Designing a nanobody against HypA

A lone lysine stands out among the hydrophobic, polar and acidic residues of one site on hydrogenase maturation factor HypA from Chlorobium luteolum. Here we compare a ranked series of nanobody variants against that site. All structures and outcomes are computed predictions, untested in the laboratory.

The target sequence is: MHEMSIAMSIVDAVDAKARAEGAVRISLIELKIGKLAGILPEALRFCFSAAATGSLAGQAQLVIDEPDGRGRCSDCGHEFSVDFYYARCPECGSLRIVIVSGEEFLIQSIIIDEEGE

The starting nanobody, numbered sequentially along its chain, is: EVQLVESGGGLVQPGGSLRLSCAASGFTFSSYVMSWVRQAPGKGLEWIGRIRRSGITAYNPSLKSLVTISRDNSKNTLYLQMNSLRAEDTATYYCARGSLRVGFNSPDITDYIEYWGQGTTVTVSS

Predicted starting complex, target first:
Amino acid sequence: MHEMSIAMSIVDAVDAKARAEGAVRISLIELKIGKLAGILPEALRFCFSAAATGSLAGQAQLVIDEPDGRGRCSDCGHEFSVDFYYARCPECGSLRIVIVSGEEFLIQSIIIDEEGE
Amino acid sequence: EVQLVESGGGLVQPGGSLRLSCAASGFTFSSYVMSWVRQAPGKGLEWIGRIRRSGITAYNPSLKSLVTISRDNSKNTLYLQMNSLRAEDTATYYCARGSLRVGFNSPDITDYIEYWGQGTTVTVSS
């Protein structure tokens, strides 16, 4: 499943990062996932709970920022909202659209907890 | 319930020194990053620094030569030592408990602050 494979990759990355910082638990993971990224946040949240079991992220909350899709027409320069990967310029009808936002997929940061001796 | 109670504030002459204390209760003190923040009258909040449970500190570069943060986990107490105090150090000083926010594609580590004390006021005046 696409979202499960993504969830497992996120868990691996944040677990490695947290261990490198000496953490014993990840309490929160901040993601940025654009609306054109092809990832359904609710499906990812569902897969994440299973993928995170047994890791430092097993109880972590996901906070997902979802940038809107934006495109710019290569023919007339008009910038507009894009709901689909394939879009037409509303000003001139061009199909030559450059996506300028909405394709983001990244881990922004994690919140880690330390426990001592 | 989490409680942070600052003490040790008061009136001090320029060039003087002062040690602030923060008594912590309601949580496992030794397991948390602790921070000091101050607010001068009419100004915004200014981060002073933090101390991790290991004892590793980080300071605001503009204050680094003037302050030392320490902790005594056996007394559940956070300390702020301030030296060579100036009039601009007049402020309310807050103890804070938080976690670390670690940037994933950058070396940035910042404080994620969840709980604040009520503050103790320091006035530096002749």
């Amino acid at each position: 499943m696409h979202e499960m494979s993504i969830a497992m990759s996120i868990v691996d990355a944040v677990d490695a990062k947290a261990r490198a910082e000496g953490a014993v638990r990840i309490s929160l993971i901040e993601l940025k996932i654009g609306k054109l990224a092809g990832i359904l946040p609710e499906a990812l949240r569902f897969c994440f709970s299973a993928a995170a079991t047994g890791s430092l992220a097993g109880q972590a909350q996901l906070v997902i920022d979802e940038p809107d899709g934006r495109g710019r027409c290569s023919d007339c320069g008009h910038e507009f909202s894009v709901d689909f990967y394939y879009a037409r310029c509303p000003e001139c009808g061009s199909l030559r659209i450059v996506i300028v936002s909405g394709e983001e997929f990244l881990i922004q940061s994690i919140i880690i907890d330390e426990e001592g001796e | 319930e989490v409680q942070l109670v600052e003490s040790g504030g008061g009136l001090v002459q320029p060039g003087g020194s002062l040690r602030l204390s923060c008594a912590a209760s309601g949580f496992t003190f030794s397991s948390y990053v602790m921070s000091w923040v101050r607010q001068a009258p009419g100004k915004g909040l200014e981060w002073i620094g933090r101390i991790r449970r290991s004892g590793i500190t980080a300071y605001n570069p503009s204050l680094k030569s003037l302050v030392t943060i320490s902790r005594d986990n056996s007394k559940n107490t956070l300390y702020l030592q301030m030296n060579s105090l100036r009039a601009e150090d007049t402020a309310t000083y807050y103890c804070a408990r938080g976690s670390l926010r670690v940037g994933f594609n950058s070396p940035d580590i910042t404080d994620y602050i969840e709980y604040w004390g009520q503050g103790t006021t320091v006035t530096v005046s002749s």

The binder's CDR3 loop runs beside a target strand, with Leu100, Val102 and Phe104 pairing backbone to backbone with target Ile112, Ile110 and Gln108. Binder Arg101 forms a salt bridge with target Glu30, while CDR1 and CDR2 meet the target's acidic tail around Glu114 and Glu115. Each mutant is built on the best design so far, called the reference, and compared with it.

What happens when the starting binder takes Arg53Ala and Phe104Met? The modelled interaction gets stronger, and this mutant becomes the reference. Met104 keeps the ring's contacts with target Ala13, Val14, Lys17 and Ile107 and adds packing against Gln108, Ser109 and Ile110, perhaps because a flexible chain fits better between helix and strand. Ala53 trades packing on the tail for a backbone hydrogen bond to target Glu114, and binder Asn105 gains a bond to the backbone of target Ile107. Either mutation could be responsible.

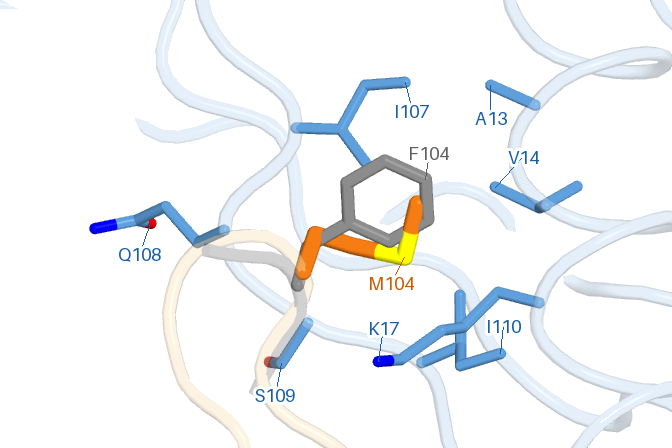
Phe104Met near target Ala13, Val14, Lys17 and Ile107, with the old side chain gray, the new one orange and target residues blue. Throughout, dashed lines are the polar contacts of just the one model drawn; the description keeps to bonds found in a majority of the models.

How does Ala53Arg fare alongside Arg101Ile? The pair scores below the reference and is set aside. Arg53 rests on target Glu114 and bonds to its backbone. Ile101 still touches target Ile111 but loses Ser109 and the Glu30 salt bridge, a plausible source of the decline.

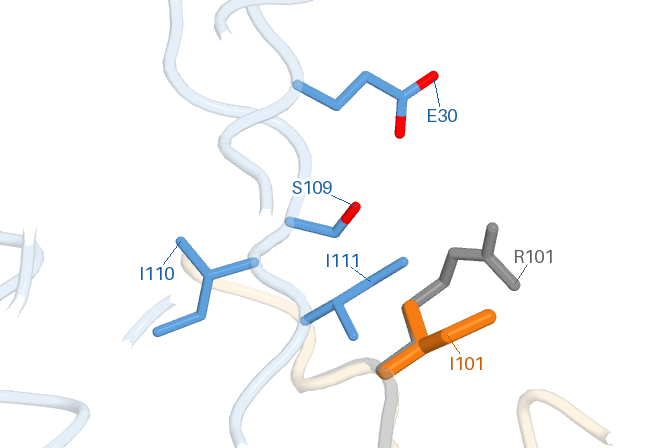
Arg101Ile beside target Glu30, Ser109 and Ile111.

What does Gly103Ser do in CDR3? It is predicted to stabilize the complex and is carried forward. Both residues only graze target Lys17, Gln108 and Ser109, so the contacts do not explain the gain. Serine may restrain a loop that glycine leaves flexible.

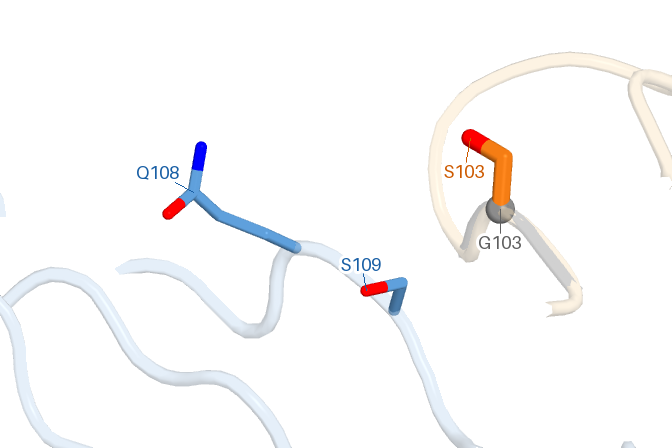
Gly103Ser next to target Gln108 and Ser109.

And Val102Met, one position earlier? The score is about level, so valine stays. Methionine lies against the same target residues, Lys17, Glu21 and Ile112, suggesting room for a longer hydrophobic chain. Binder Arg52 gains a salt bridge to target Glu21 without evident benefit.

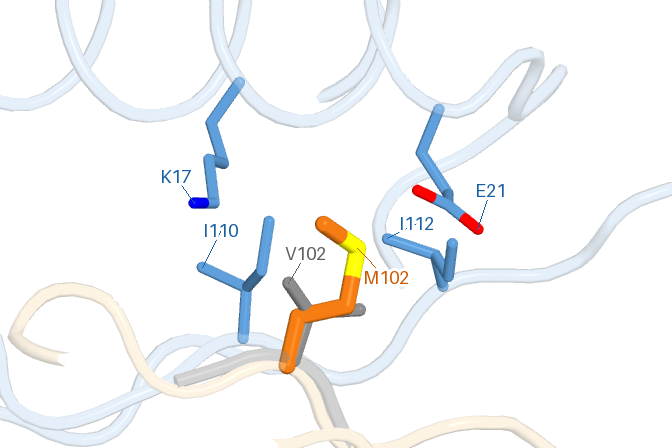
Val102Met among target Lys17, Glu21, Ile110 and Ile112.

Where does Arg101Asn rank? It is inferior by the score and is dropped. Asparagine hydrogen-bonds to target Ser109 and still meets Ile111, but this short, neutral residue cannot replace the salt bridge to Glu30, which probably matters. Nearby, target Glu21 loses its packing with binder Val102 and gains a salt bridge with binder Arg52.

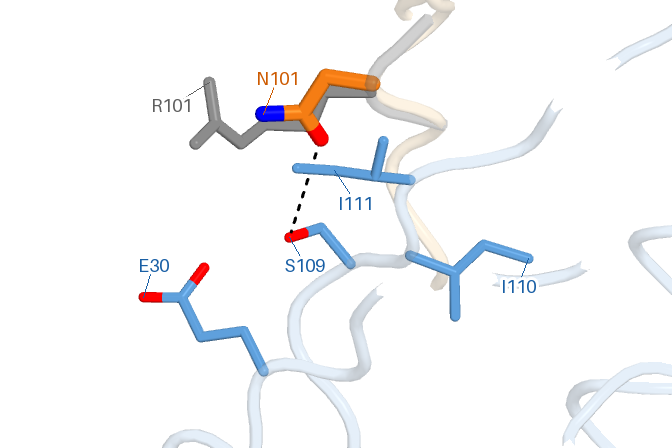
Arg101Asn with target Glu30, Ser109 and Ile111.

What follows from Arg52Met in CDR2? This mutant is expected to be a much weaker binder, so arginine remains. Methionine preserves the packing against target Glu114 but forms no salt bridge. As the only mutation here, it points to a real need for positive charge at this spot.

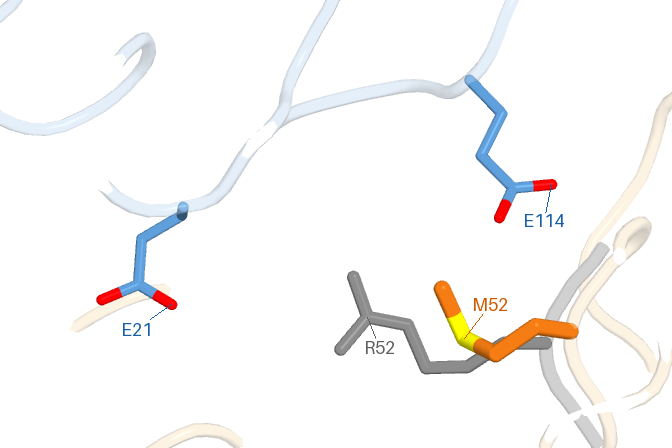
Arg52Met near target Glu21 and Glu114.

How do Val102Ser and Asn105His perform together? They score far below the reference. Ser102 keeps its backbone pairing but gives up packing on target Lys17, Glu21 and Ile112, and binder Met104 loses touch with target Ile110. His105 retains the bond to target Ile107 and adds contact with Gln108, while binder Ser103 gains a backbone bond to target Lys17. Lost hydrophobic packing at 102 is the likelier cause, though it is not isolated.

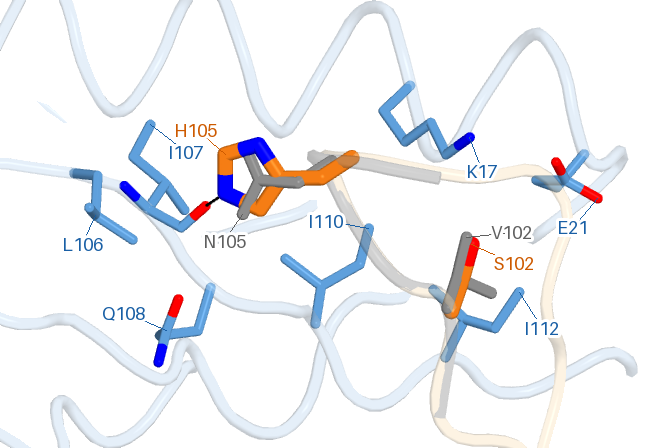
Val102Ser and Asn105His with target Lys17, Glu21, Ile107, Gln108 and Ile112.

What about Ser31Thr with Ser99Gly? The modelled interaction gets much weaker, and neither is kept. Thr31 exchanges packing on target Glu115 for a backbone bond with Glu114. Gly99 loses serine's hydrogen bond to target Asp113 and may also loosen CDR3.

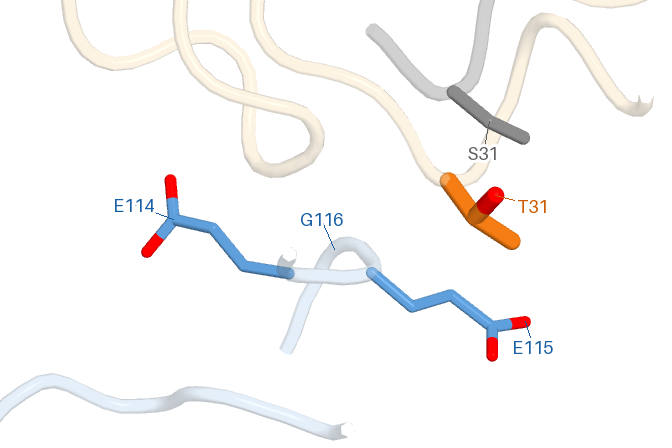
Ser31Thr beside target Glu114, Glu115 and Gly116.

With Ser103 now in place, how do Ala53Arg and Arg101Ile compare? They are again inferior by the score. Ile101 loses target Glu30 and Ser109 as before. Arg53 adds a hydrogen bond to target Glu114, and binder Arg52 and Asn105 gain polar contacts with target Glu21 and Gln108, but these apparently do not compensate.

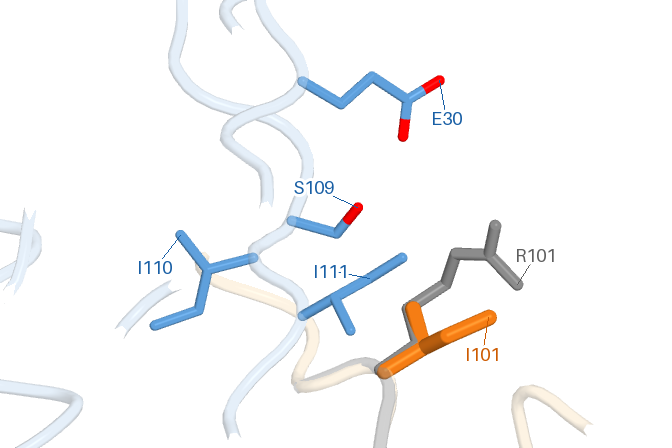
Arg101Ile facing target Glu30, Ser109 and Ile111.

What is the effect of Ser31Arg plus Ser99Lys? The mutant scores far above the reference and replaces it. Where serine offered a hydrogen bond, Lys99 forms a salt bridge with target Asp113 and lies against both Asp113 and Ile111. Lysine's hydrocarbon stem and charged tip seem well matched to this mixed surface. Arg31 only brushes the tail and binder Ala53 loses its bond to target Glu114, so the contacts point to Lys99 without proving it responsible.

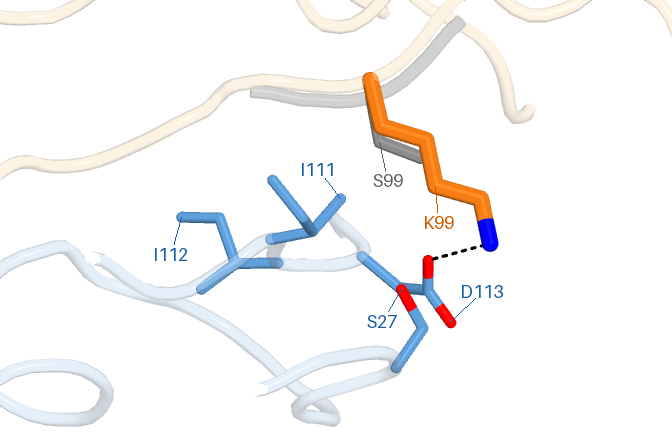
Ser99Lys near target Ser27, Ile111 and Asp113.

How does the binder respond to Lys99Ser and Ser103Gly? These reversions are predicted to destabilize the complex greatly and are discarded. Ser99 has just a hydrogen bond to target Asp113 in place of the salt bridge and packing. Contacts at 103 are unchanged, but glycine ranked below serine earlier, so both mutations may contribute.

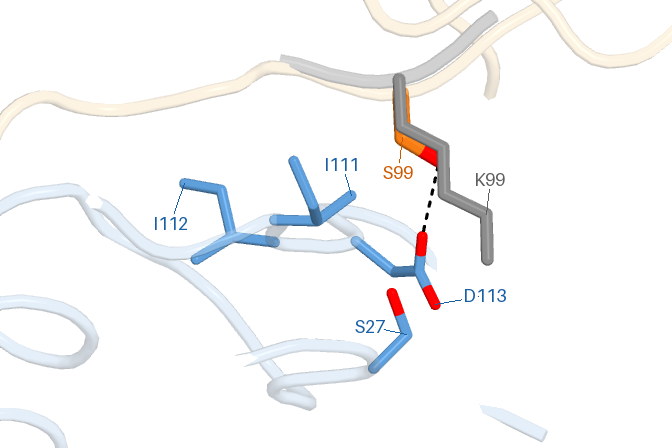
Lys99Ser with target Ser27, Ile111 and Asp113.

What does Ser30Arg bring to CDR1? The modelled interaction stays about the same, and the reference stands. Serine scarcely reaches the tail, whereas Arg30 makes a salt bridge with target Glu115. A charge pair on a possibly mobile tail may gain little over contact with water.

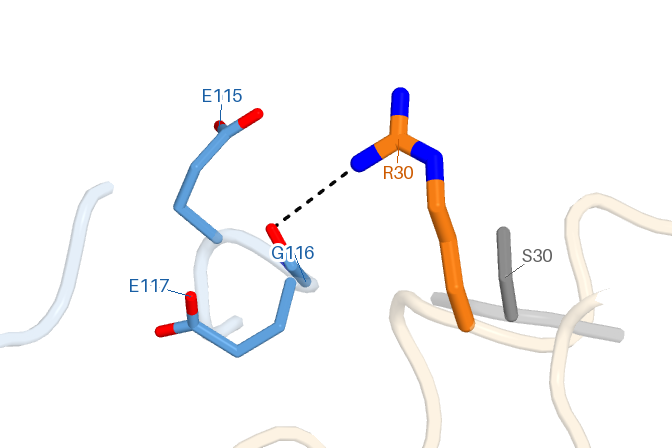
Ser30Arg beside target Glu115, Gly116 and Glu117.

Where do Arg31Ser and Met104Thr leave the design? It is expected to be a weaker binder and is not retained. Position 31 makes little contact either way. Thr104 adds hydrogen bonds to the backbone of target Ile107 and Gln108 but sheds methionine's broad packing across helix and strand, probably the greater loss.

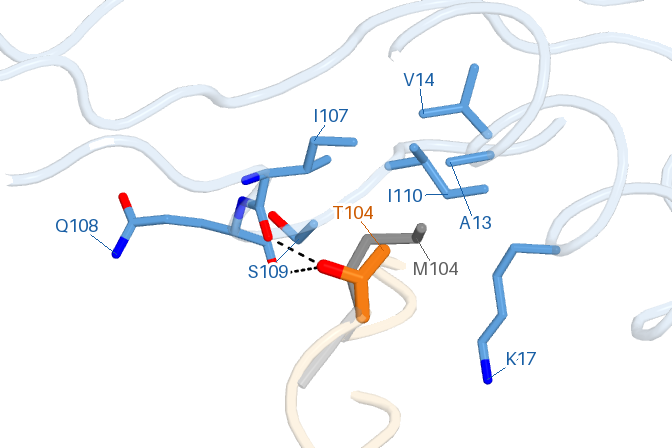
Met104Thr among target Ala13, Val14, Lys17, Ile107 and Gln108.

How does Leu100Tyr turn out? It is far inferior by the score, so leucine stays. Tyrosine keeps the backbone pairing and packing with target Ile112 and also reaches Glu114, while binder Tyr32 gains contacts with target Gly116 and Glu117. These added contacts do not explain the drop.

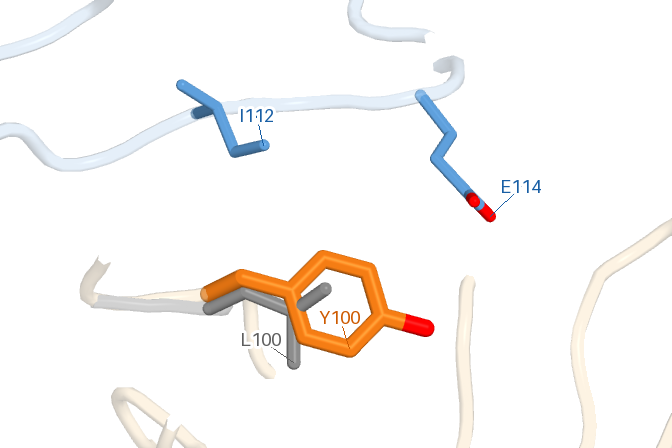
Leu100Tyr next to target Ile112 and Glu114.

What if the binder carries Met104Lys and Ile109Arg? The modelled interaction becomes much weaker, and both are rejected. Lys104 merely skims target Gln108, losing methionine's packing and backbone pairing, and binder Asn105 lets go of target Ile107. Binder Arg109 has no lasting contact, where isoleucine grazed target Glu21. Binder Arg52 and Val102 gain contacts with target Glu21 and Ile110, but a charge at 104 probably suits its largely hydrophobic patch poorly.

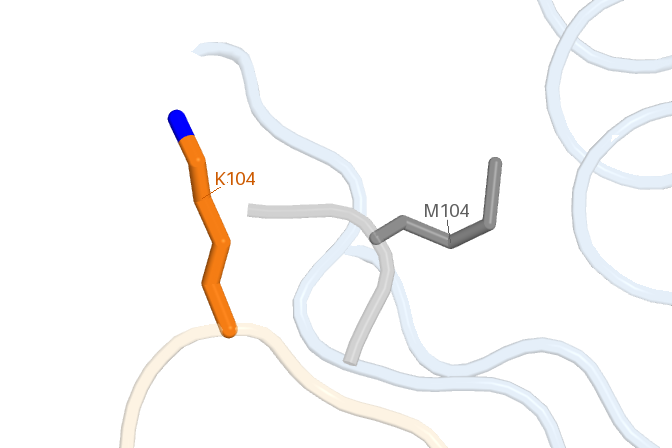
Met104Lys, with the old binder laid onto the new pose.

What comes of Ala53Arg with Ala58Ser? This mutant scores below the reference and is left behind. Arg53 settles against target Glu114 and Glu115, which alanine hardly reaches, and position 58 makes no steady contact in either form. The contacts offer no clear reason for the decline.

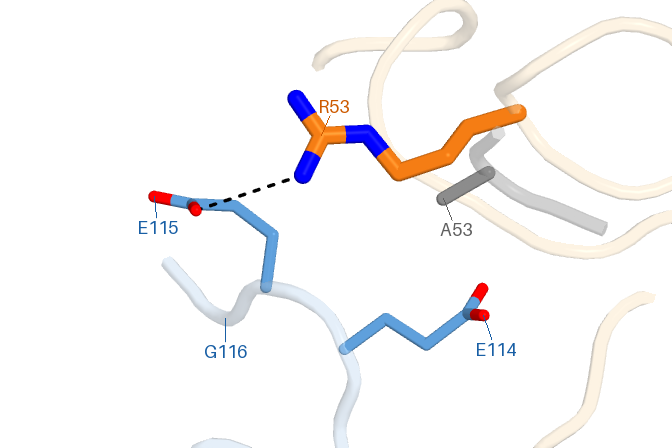
Ala53Arg near target Glu114, Glu115 and Gly116.

How does Arg101Leu compare? It is predicted to destabilize the complex, so arginine is kept. Leucine preserves packing on both target Ser109 and Ile111, and binder Arg52 gains a bond to the backbone of target Glu21. The missing salt bridge to target Glu30 is the loss shared by leucine, isoleucine and asparagine, making it the likeliest explanation.

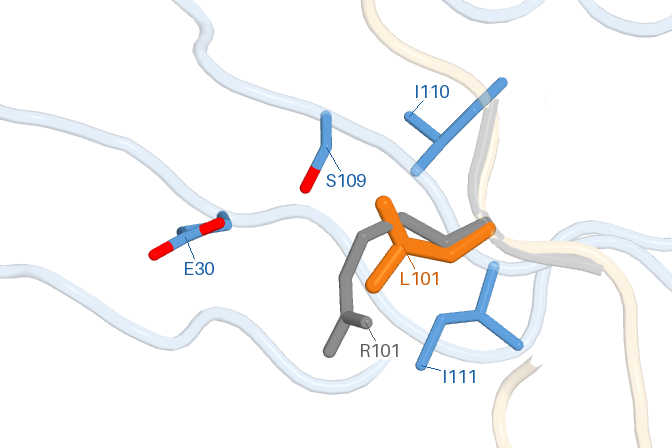
Arg101Leu beside target Glu30, Ser109 and Ile111.

The best design overall carries Ser31Arg, Arg53Ala, Ser99Lys, Gly103Ser and Phe104Met. It is expected to be a much stronger binder than the start, and its interface is predicted with confidence.

Its sequence is: EVQLVESGGGLVQPGGSLRLSCAASGFTFSRYVMSWVRQAPGKGLEWIGRIRASGITAYNPSLKSLVTISRDNSKNTLYLQMNSLRAEDTATYYCARGKLRVSMNSPDITDYIEYWGQGTTVTVSS

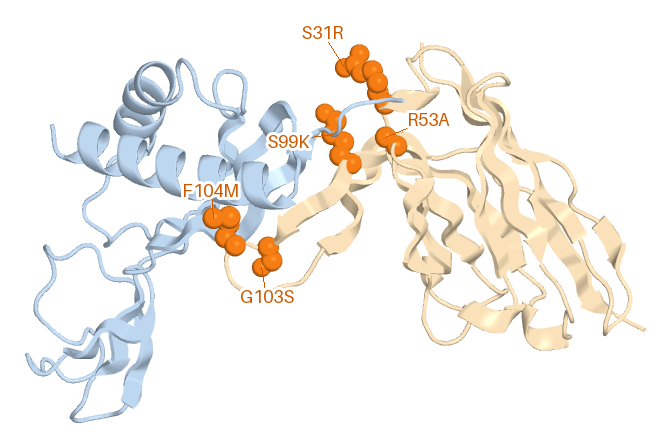
The whole final complex, with the target pale blue, the binder pale orange and side chains that differ from the start as orange spheres.

The predictions favor a binder whose CDR3 pairs with the target strand through the backbones of positions 100, 102 and 104. The preferred side chains there are hydrophobic: leucine at 100, valine or methionine at 102, and probably methionine at 104. Around this core they favor positive charges with specific partners: binder Arg52 with target Glu114, Arg101 with target Glu30 and, judging from paired mutations, Lys99 with target Asp113. Serine is preferred to glycine at 103, and binder Asn105 and Tyr112 supply supporting contacts.

The predictions argue against removing those charges or placing tyrosine at 100. With less certainty, since these mutations never appear alone, they also disfavor serine at 102, threonine or lysine at 104, and arginine at 53. Although the site is acidic, extra positive charge is no general remedy, and its predicted value depends on where it sits.